Student: The target is a 4'-phosphopantetheinyl transferase domain-containing protein from Lachnospiraceae: MGQAIRIYYAFCPQKAGTPGAYLTYQRKLADKILNHGFENMFQIGFDREKISKGKNGKPYWAGEGEIGFNVSNTNGLVACGISVRKKYGGFEIGVDAEKPRKVRMPVLRKCCSPEEISYILNGQAGSIEEIRGTEGGDGVGFKGIVELGEEGRQRFSQIWTLKESYIKMTGEGLAFPLQQVNFRIGKKIDGGFNITCSQPAFFAQRMVGGYWISVCANGQAEVVWKELSVDSLS

The starting binder is a nanobody, numbered sequentially rather than by an antibody scheme: QVQLVESGGGLVQAGDSLRLSCAASGRTSSLRQMGWFRQAPGKERERVASIIPSIGLTDYADSVKGRFTISRDNAKRTLYLQMNTLKPEDTAVYYCAALDYGMDWYWGQGTQVTVSS

The predicted pose of the binder on its target:
Amino acid sequence: MGQAIRIYYAFCPQKAGTPGAYLTYQRKLADKILNHGFENMFQIGFDREKISKGKNGKPYWAGEGEIGFNVSNTNGLVACGISVRKKYGGFEIGVDAEKPRKVRMPVLRKCCSPEEISYILNGQAGSIEEIRGTEGGDGVGFKGIVELGEEGRQRFSQIWTLKESYIKMTGEGLAFPLQQVNFRIGKKIDGGFNITCSQPAFFAQRMVGGYWISVCANGQAEVVWKELSVDSLS
Amino acid sequence: QVQLVESGGGLVQAGDSLRLSCAASGRTSSLRQMGWFRQAPGKERERVASIIPSIGLTDYADSVKGRFTISRDNAKRTLYLQMNTLKPEDTAVYYCAALDYGMDWYWGQGTQVTVSS
């Protein structure tokens, strides 16, 4: 039996004509979601002034209670993970959320293993052509970059959010070698996913409203997913 | 913890090109994403382009696709925006921005770009 993680998320479509204010709105929405979860799970109010920063800027709760959290803001959605976290050497979590996005082969080669690329490309409608090495000596011969089809973009974002959730769980930053955290995705008979990782960590994920939400923990966990309405968070 | 300083703005004619630069300093290893935003008179600030520095994954607003290119020189810790085929509607203050893994945004002071017809 693993430790409980609650993932609270709310859709927050961007209104036309307010792009700059939207980022401030999302930060405030994340605070409200965290407050909802803190009150519901621990009967403690969230206070942004009680956040401390750890390695590479990872935020931690420094107030009363043994609370861990992690936040992901992406266009149209805010996701917050909340768990118990003991103050000394405790349970760590990372959360990442993304909508499927266009990606090109050079990016895939920088962040993904050959097995991950094969998984992503099996979602590609149409063909991917390998281009021979360029004149001018790139060394490795991919030149004809094909944009991924819809399913390929979905699979890329599935893998990407898993990698990012790991990086956020560990608190490592830009220098983390993404090819050292690799995934194998299998489908269960009931339609879920079996996620295997090259690193010793727990993962779970769900697609909601066209977004992947991934969570990573440094120990066994049980995840409860809770959609919130922005109107209910006054 | 992160400081961003833009340069390269100016007054140009429609059809011209400009290149904006953004020097980043401080704890830049904590950055997840960098980008350019702009704010035209009487409008809200909008995203123009973004890049995930570790892998070079870029994204663009529809209004600038094919004309603008975001790039980064990791050795110089500098973000660039190459703006080609400028239009009067590109007139705005352009801001360099960065997002850290704690989901905090950092902003530069902005640089004015004015495109006359």

Where does it sit?

Tutor: Its CDR loops cover a site with both charged and hydrophobic parts. Binder R32 pairs with the target's acidic D96, E98 and E164. CDR2 lies against target V107, F156 and W160, while CDR3 reaches target K53, N73 and E164. The framework helps cover target L23. All structures and binding changes here are computed, not measured. We compare each design with the reference, meaning the best design so far.

Student: Binder Y101, in CDR3, hydrogen-bonds to target E164 and rests against I167, K168 and G173. Is Y101H likely to strengthen binding?

Tutor: No, it is predicted to weaken it greatly. The design has no reliable placement on the target, so there are no new contacts to interpret. Perhaps the shorter histidine cannot both reach the acid and fill the space.

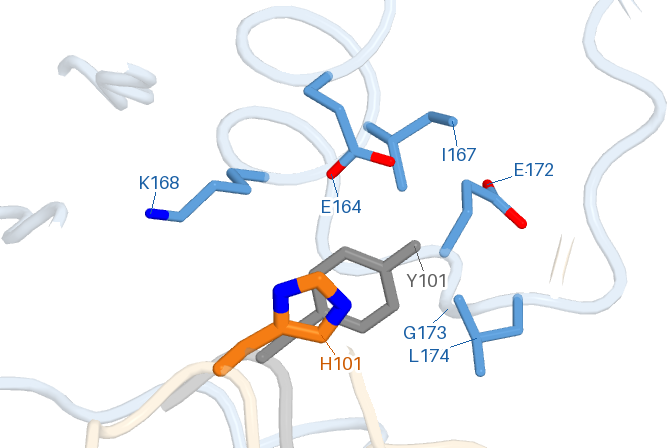
Y101H near target E164, I167 and K168, with the old side chain gray, the new one orange and target residues blue. Dashes in these pictures mark polar contacts in a single prediction; the text counts only contacts that most of the models share.

Student: Binder W105, also in CDR3, leans on target L23. Does the W105F design outperform the reference?

Tutor: No, it is predicted to underperform. Phenylalanine still meets L23, but elsewhere binder S29 loses its backbone hydrogen bond to target L174, even as other contacts with L174 form. The smaller ring may let the binder settle differently.

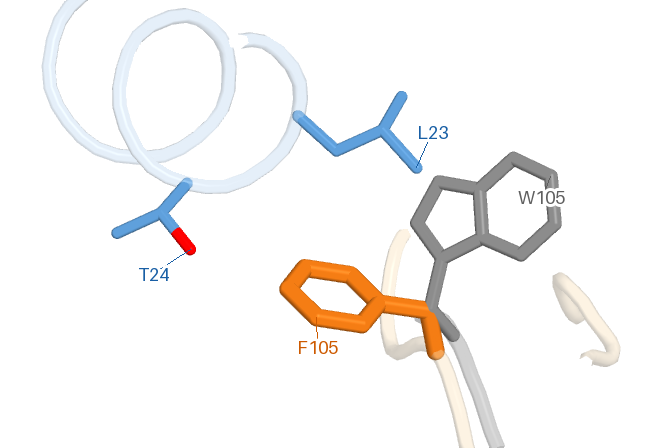
W105F beside target L23 and T24.

Student: In CDR2, binder I52 touches target W160. Would I52S be a step backward?

Tutor: Yes, predicted binding worsens sharply. Serine only grazes W160, and although binder L57 now meets that ring, binder W107 loses target L23. A small polar side chain is probably a poor partner for a broad aromatic surface.

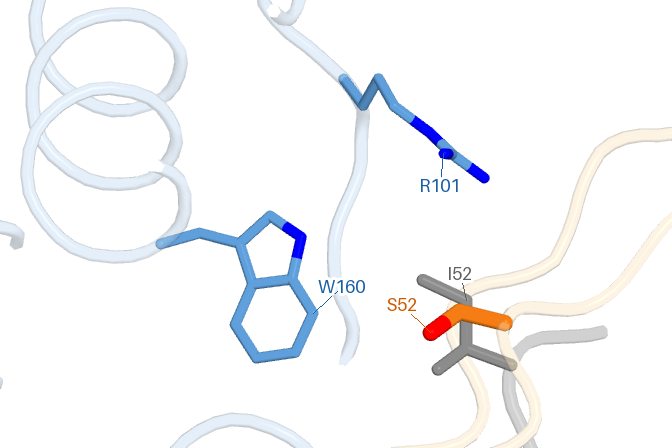
I52S with target R101 and W160.

Student: Binder S54, in CDR2, only brushes target K110, L174 and L178. Does S54R reduce affinity?

Tutor: No, it raises predicted affinity, and this design becomes the reference. Arginine lies against target L174 and L178 and hydrogen-bonds to the backbone of G173, L174 and F176, though binder E44 leaves target T18. Its long stem and hydrogen-donating tip seem to engage a loop that serine hardly reaches.

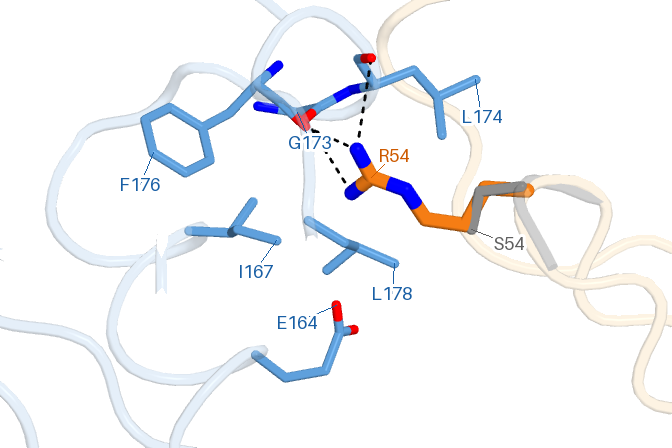
S54R among target G173, L174, F176 and L178.

Student: Binder L99, in CDR3, has no lasting contact with the target. How does binding shift, if at all, with L99K?

Tutor: It shifts upward in the prediction, so L99K joins S54R in the reference. Lysine forms a hydrogen bond to target N73. The likely benefit is a polar interaction that leucine's side chain cannot offer.

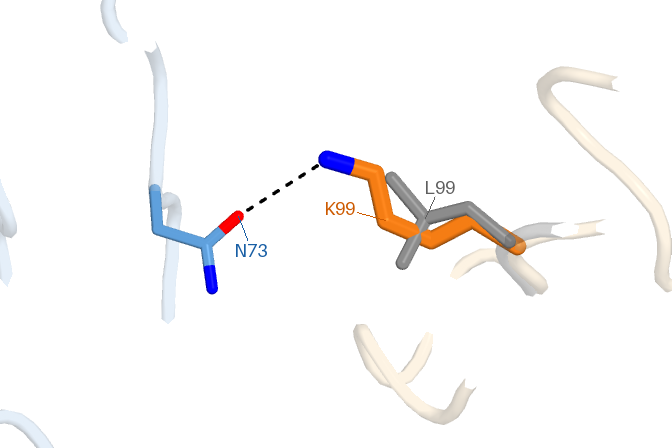
L99K beside target N73.

Student: In CDR1, binder S29 hydrogen-bonds to target N56, and its backbone bonds to that of L174. Up, down or flat: how does S29Y affect binding?

Tutor: Down, by a large predicted margin. Tyrosine rests on target N56 and bonds to the backbone of K55, but both original hydrogen bonds disappear. Accommodating the large ring may pull the binder's backbone away from L174.

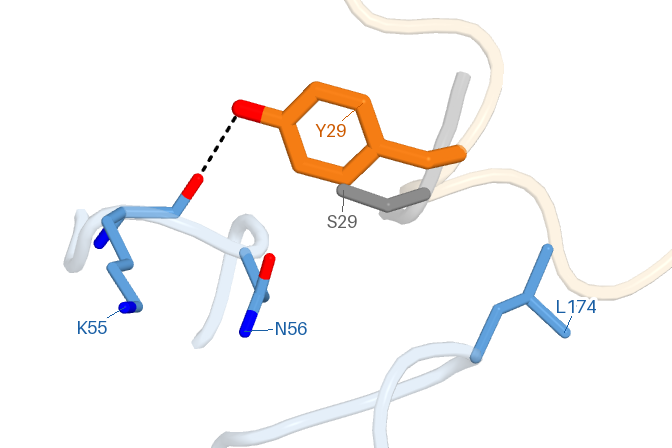
S29Y with target K55, N56 and L174.

Student: So binder S29 remains, with its bonds to target N56 and L174. Is S29L likely to strengthen binding?

Tutor: No, it is predicted to be about neutral, and serine stays. Leucine gives up the N56 bond but keeps the backbone bond to L174 and also nestles against that residue. This suggests the backbone bond matters more than serine's hydroxyl.

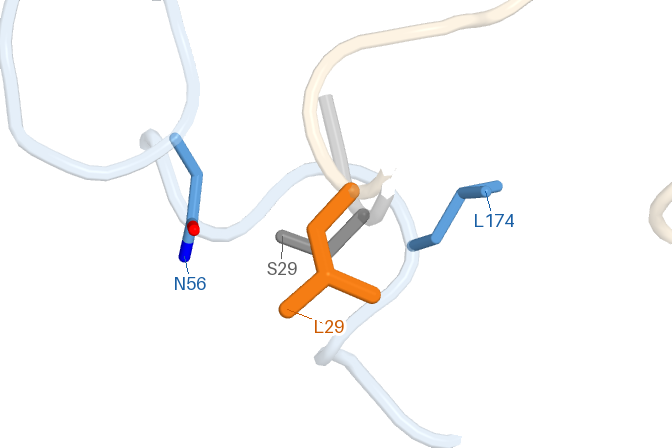
S29L near target N56 and L174.

Student: Starting from that same serine and its bonds, does S29H outperform the reference?

Tutor: No, their computed binding is much alike, so the reference stands. Histidine keeps both bonds and presses on target N56, while binder S30 loses touch with N56. Among these replacements, only tyrosine breaks the L174 backbone bond, and only tyrosine does harm.

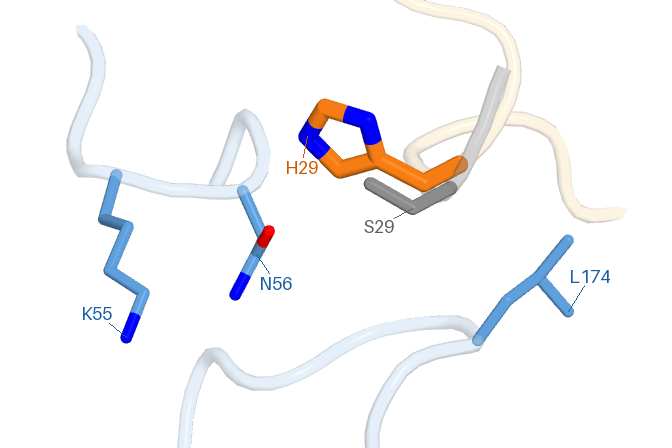
S29H alongside target K55, N56 and L174.

Student: Binder D59, in CDR2, has only a glancing contact with target R101. Would D59G be a step backward?

Tutor: Yes, modelled binding worsens. Glycine makes no persistent contact, and binder L57 gains one with target V103, so the contacts explain little. Losing a negative charge near R101, or loosening the backbone, could be responsible.

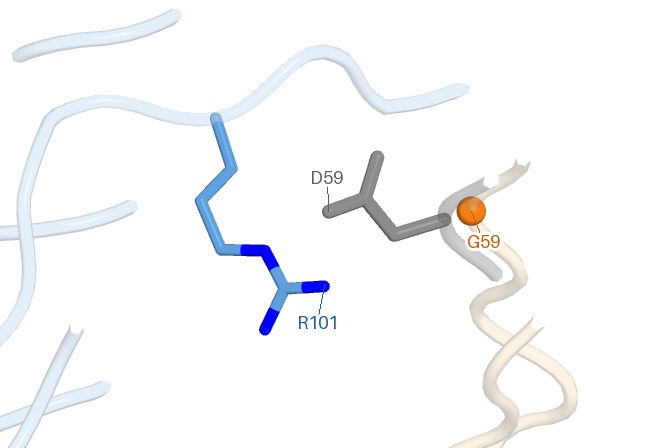
D59G near target R101.

Student: Binder D104, in CDR3, forms salt bridges with the target's R27 and K53. Does D104W reduce affinity?

Tutor: Yes, predicted affinity falls steeply. Tryptophan lies against K53, but the salt bridges are gone, and binder S29 loses its bonds to target N56 and L174. This basic patch appears to need an opposite charge more than extra bulk.

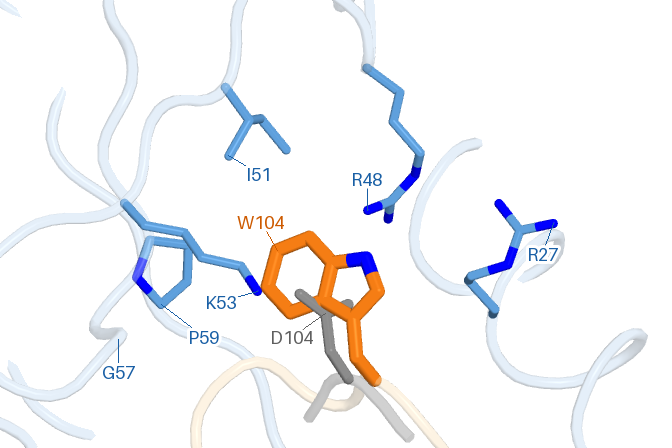
D104W among target R27, R48 and K53.

Student: Binder R54 hydrogen-bonds to the backbone of target L174 and F176 and lies along L174 and L178. Can you tell me how binding shifts with R54I?

Tutor: It is predicted to shift downward. Isoleucine still meets both leucines but makes none of the hydrogen bonds. That suggests arginine's polar tip contributes something that hydrophobic contact alone cannot.

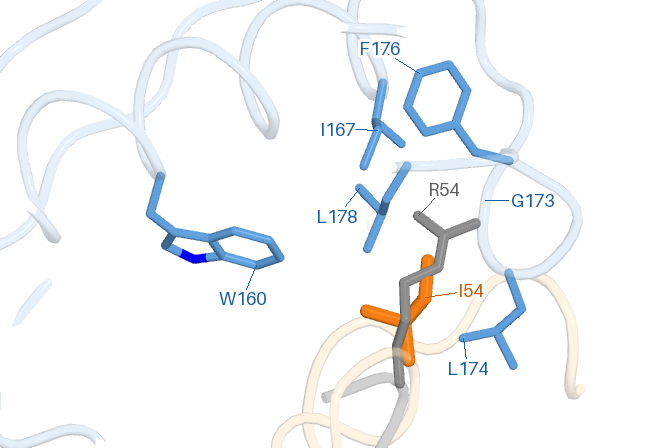
R54I with target L174, F176 and L178.

Student: Binder L57, in CDR2, currently sits against target R101 and V107. Is binding up, down or flat with L57V?

Tutor: Down, according to the prediction. Valine keeps V107 but loses R101. Binder I52 also parts from target W160, and binder M103 from target V71. The shorter side chain, branched close to the backbone, probably spans this surface less well.

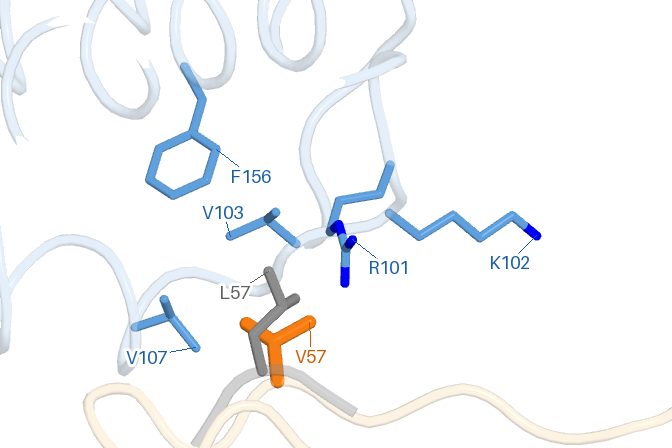
L57V near target R101, V103, V107 and F156.

Student: Binder Y101 still bonds to target E164 and contacts I167, K168 and G173. Is Y101A likely to strengthen binding?

Tutor: No, binding is expected to be far weaker. Alanine merely skims target N56, G57, V71 and K168, and binder R32 loses its salt bridge to target D96. Taken with histidine, this points to a need for tyrosine's reach, though neither design separates the ring's role from the hydroxyl's.

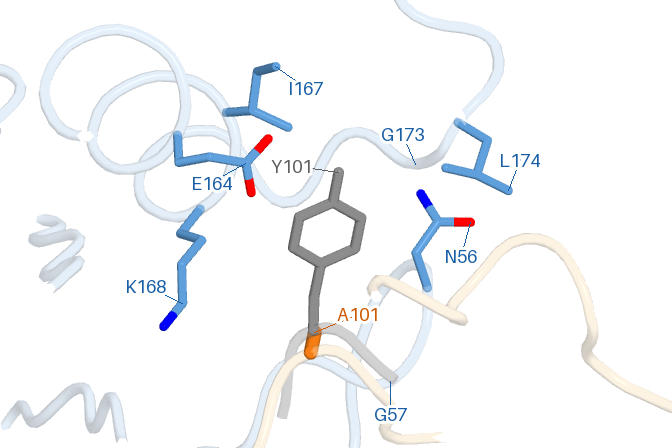
Y101A with target N56, E164, I167 and K168.

Student: Binder K99 has its hydrogen bond to target N73. Does the K99Y design bind better than the reference?

Tutor: No, it underperforms in the prediction. Tyrosine hardly meets N73. CDR3 picks up contacts with target K53 and P59, but binder S29 loses both its hydrogen bonds. A flexible lysine seems able to reach N73 without unsettling CDR1, whereas the rigid ring does not.

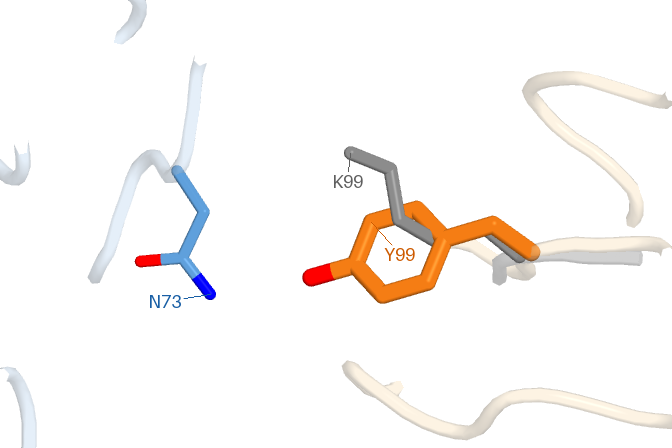
K99Y beside target N73.

Student: Binder P53, in CDR2, makes no consistent contact with the target. Would P53V be a step backward?

Tutor: No, it is a predicted step forward and enters the reference. Valine meets target L174. Binder R54 gains contact with target I167 and bonds to the backbone of G173 in place of L174, while binder L57 reaches target V103. The benefit could come from hydrophobic contact, from releasing proline's constraint on the loop, or from both.

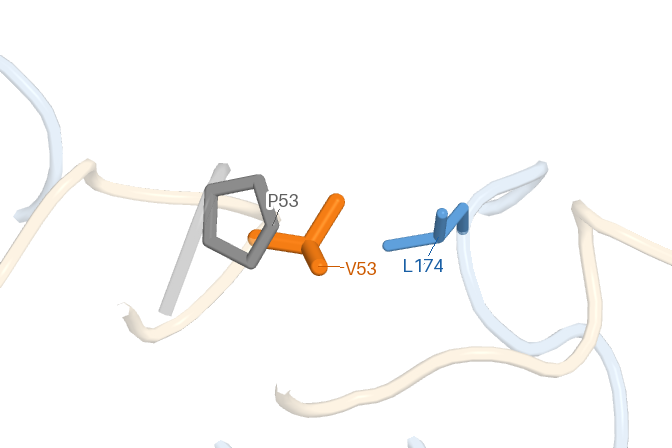
P53V next to target L174.

Student: Binder T28, in CDR1, just grazes target L174. Does T28M reduce affinity?

Tutor: No, it leaves predicted affinity about as it is, so threonine stays. Methionine also makes only slight contact with L174, and its extra length apparently finds nothing to grip.

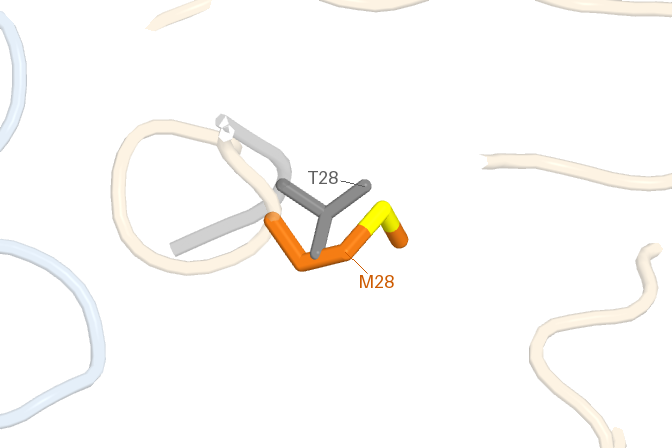
T28M, with no target residue close enough to be drawn.

Student: Which design is best overall?

Tutor: The one carrying P53V, S54R and L99K, which has a confidently modelled interface and is predicted to bind far better than the start: QVQLVESGGGLVQAGDSLRLSCAASGRTSSLRQMGWFRQAPGKERERVASIIVRIGLTDYADSVKGRFTISRDNAKRTLYLQMNTLKPEDTAVYYCAAKDYGMDWYWGQGTQVTVSS

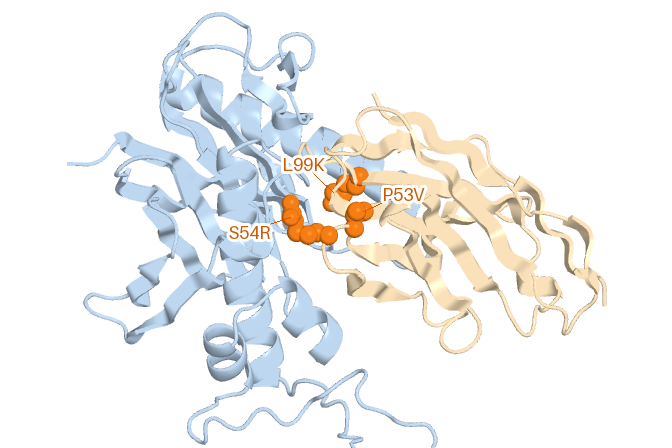
The whole final complex, with the target pale blue, the binder pale orange and the side chains that differ from the start as orange spheres.

Student: What does this target want from a binder?

Tutor: In the binder's CDR3, the predictions favor tyrosine at 101 for target E164 and its surroundings, an acid at 104 for the basic patch around target K53, and lysine at 99 for target N73. They prefer tryptophan to phenylalanine at 105, over target L23.

In CDR2, they favor hydrophobic side chains of sufficient size: isoleucine at 52, valine at 53 and leucine at 57. Arginine suits 54, where it can both lie against the target's leucines and bond to the neighboring backbone. In CDR1, position 29 accepts serine, leucine or histidine, all of which preserve the backbone bond to target L174. Binder R32 and I55 also sit in the interface, against the acidic cluster and the hydrophobic patch respectively, though no replacement tests them.

The predictions argue against shrinking binder positions 52, 57, 101 or 105, putting glycine at 59, or trading the charged groups at 54, 99 and 104 for hydrophobic or aromatic ones. They also disfavor tyrosine at 29, where new contacts come at the cost of an existing backbone bond.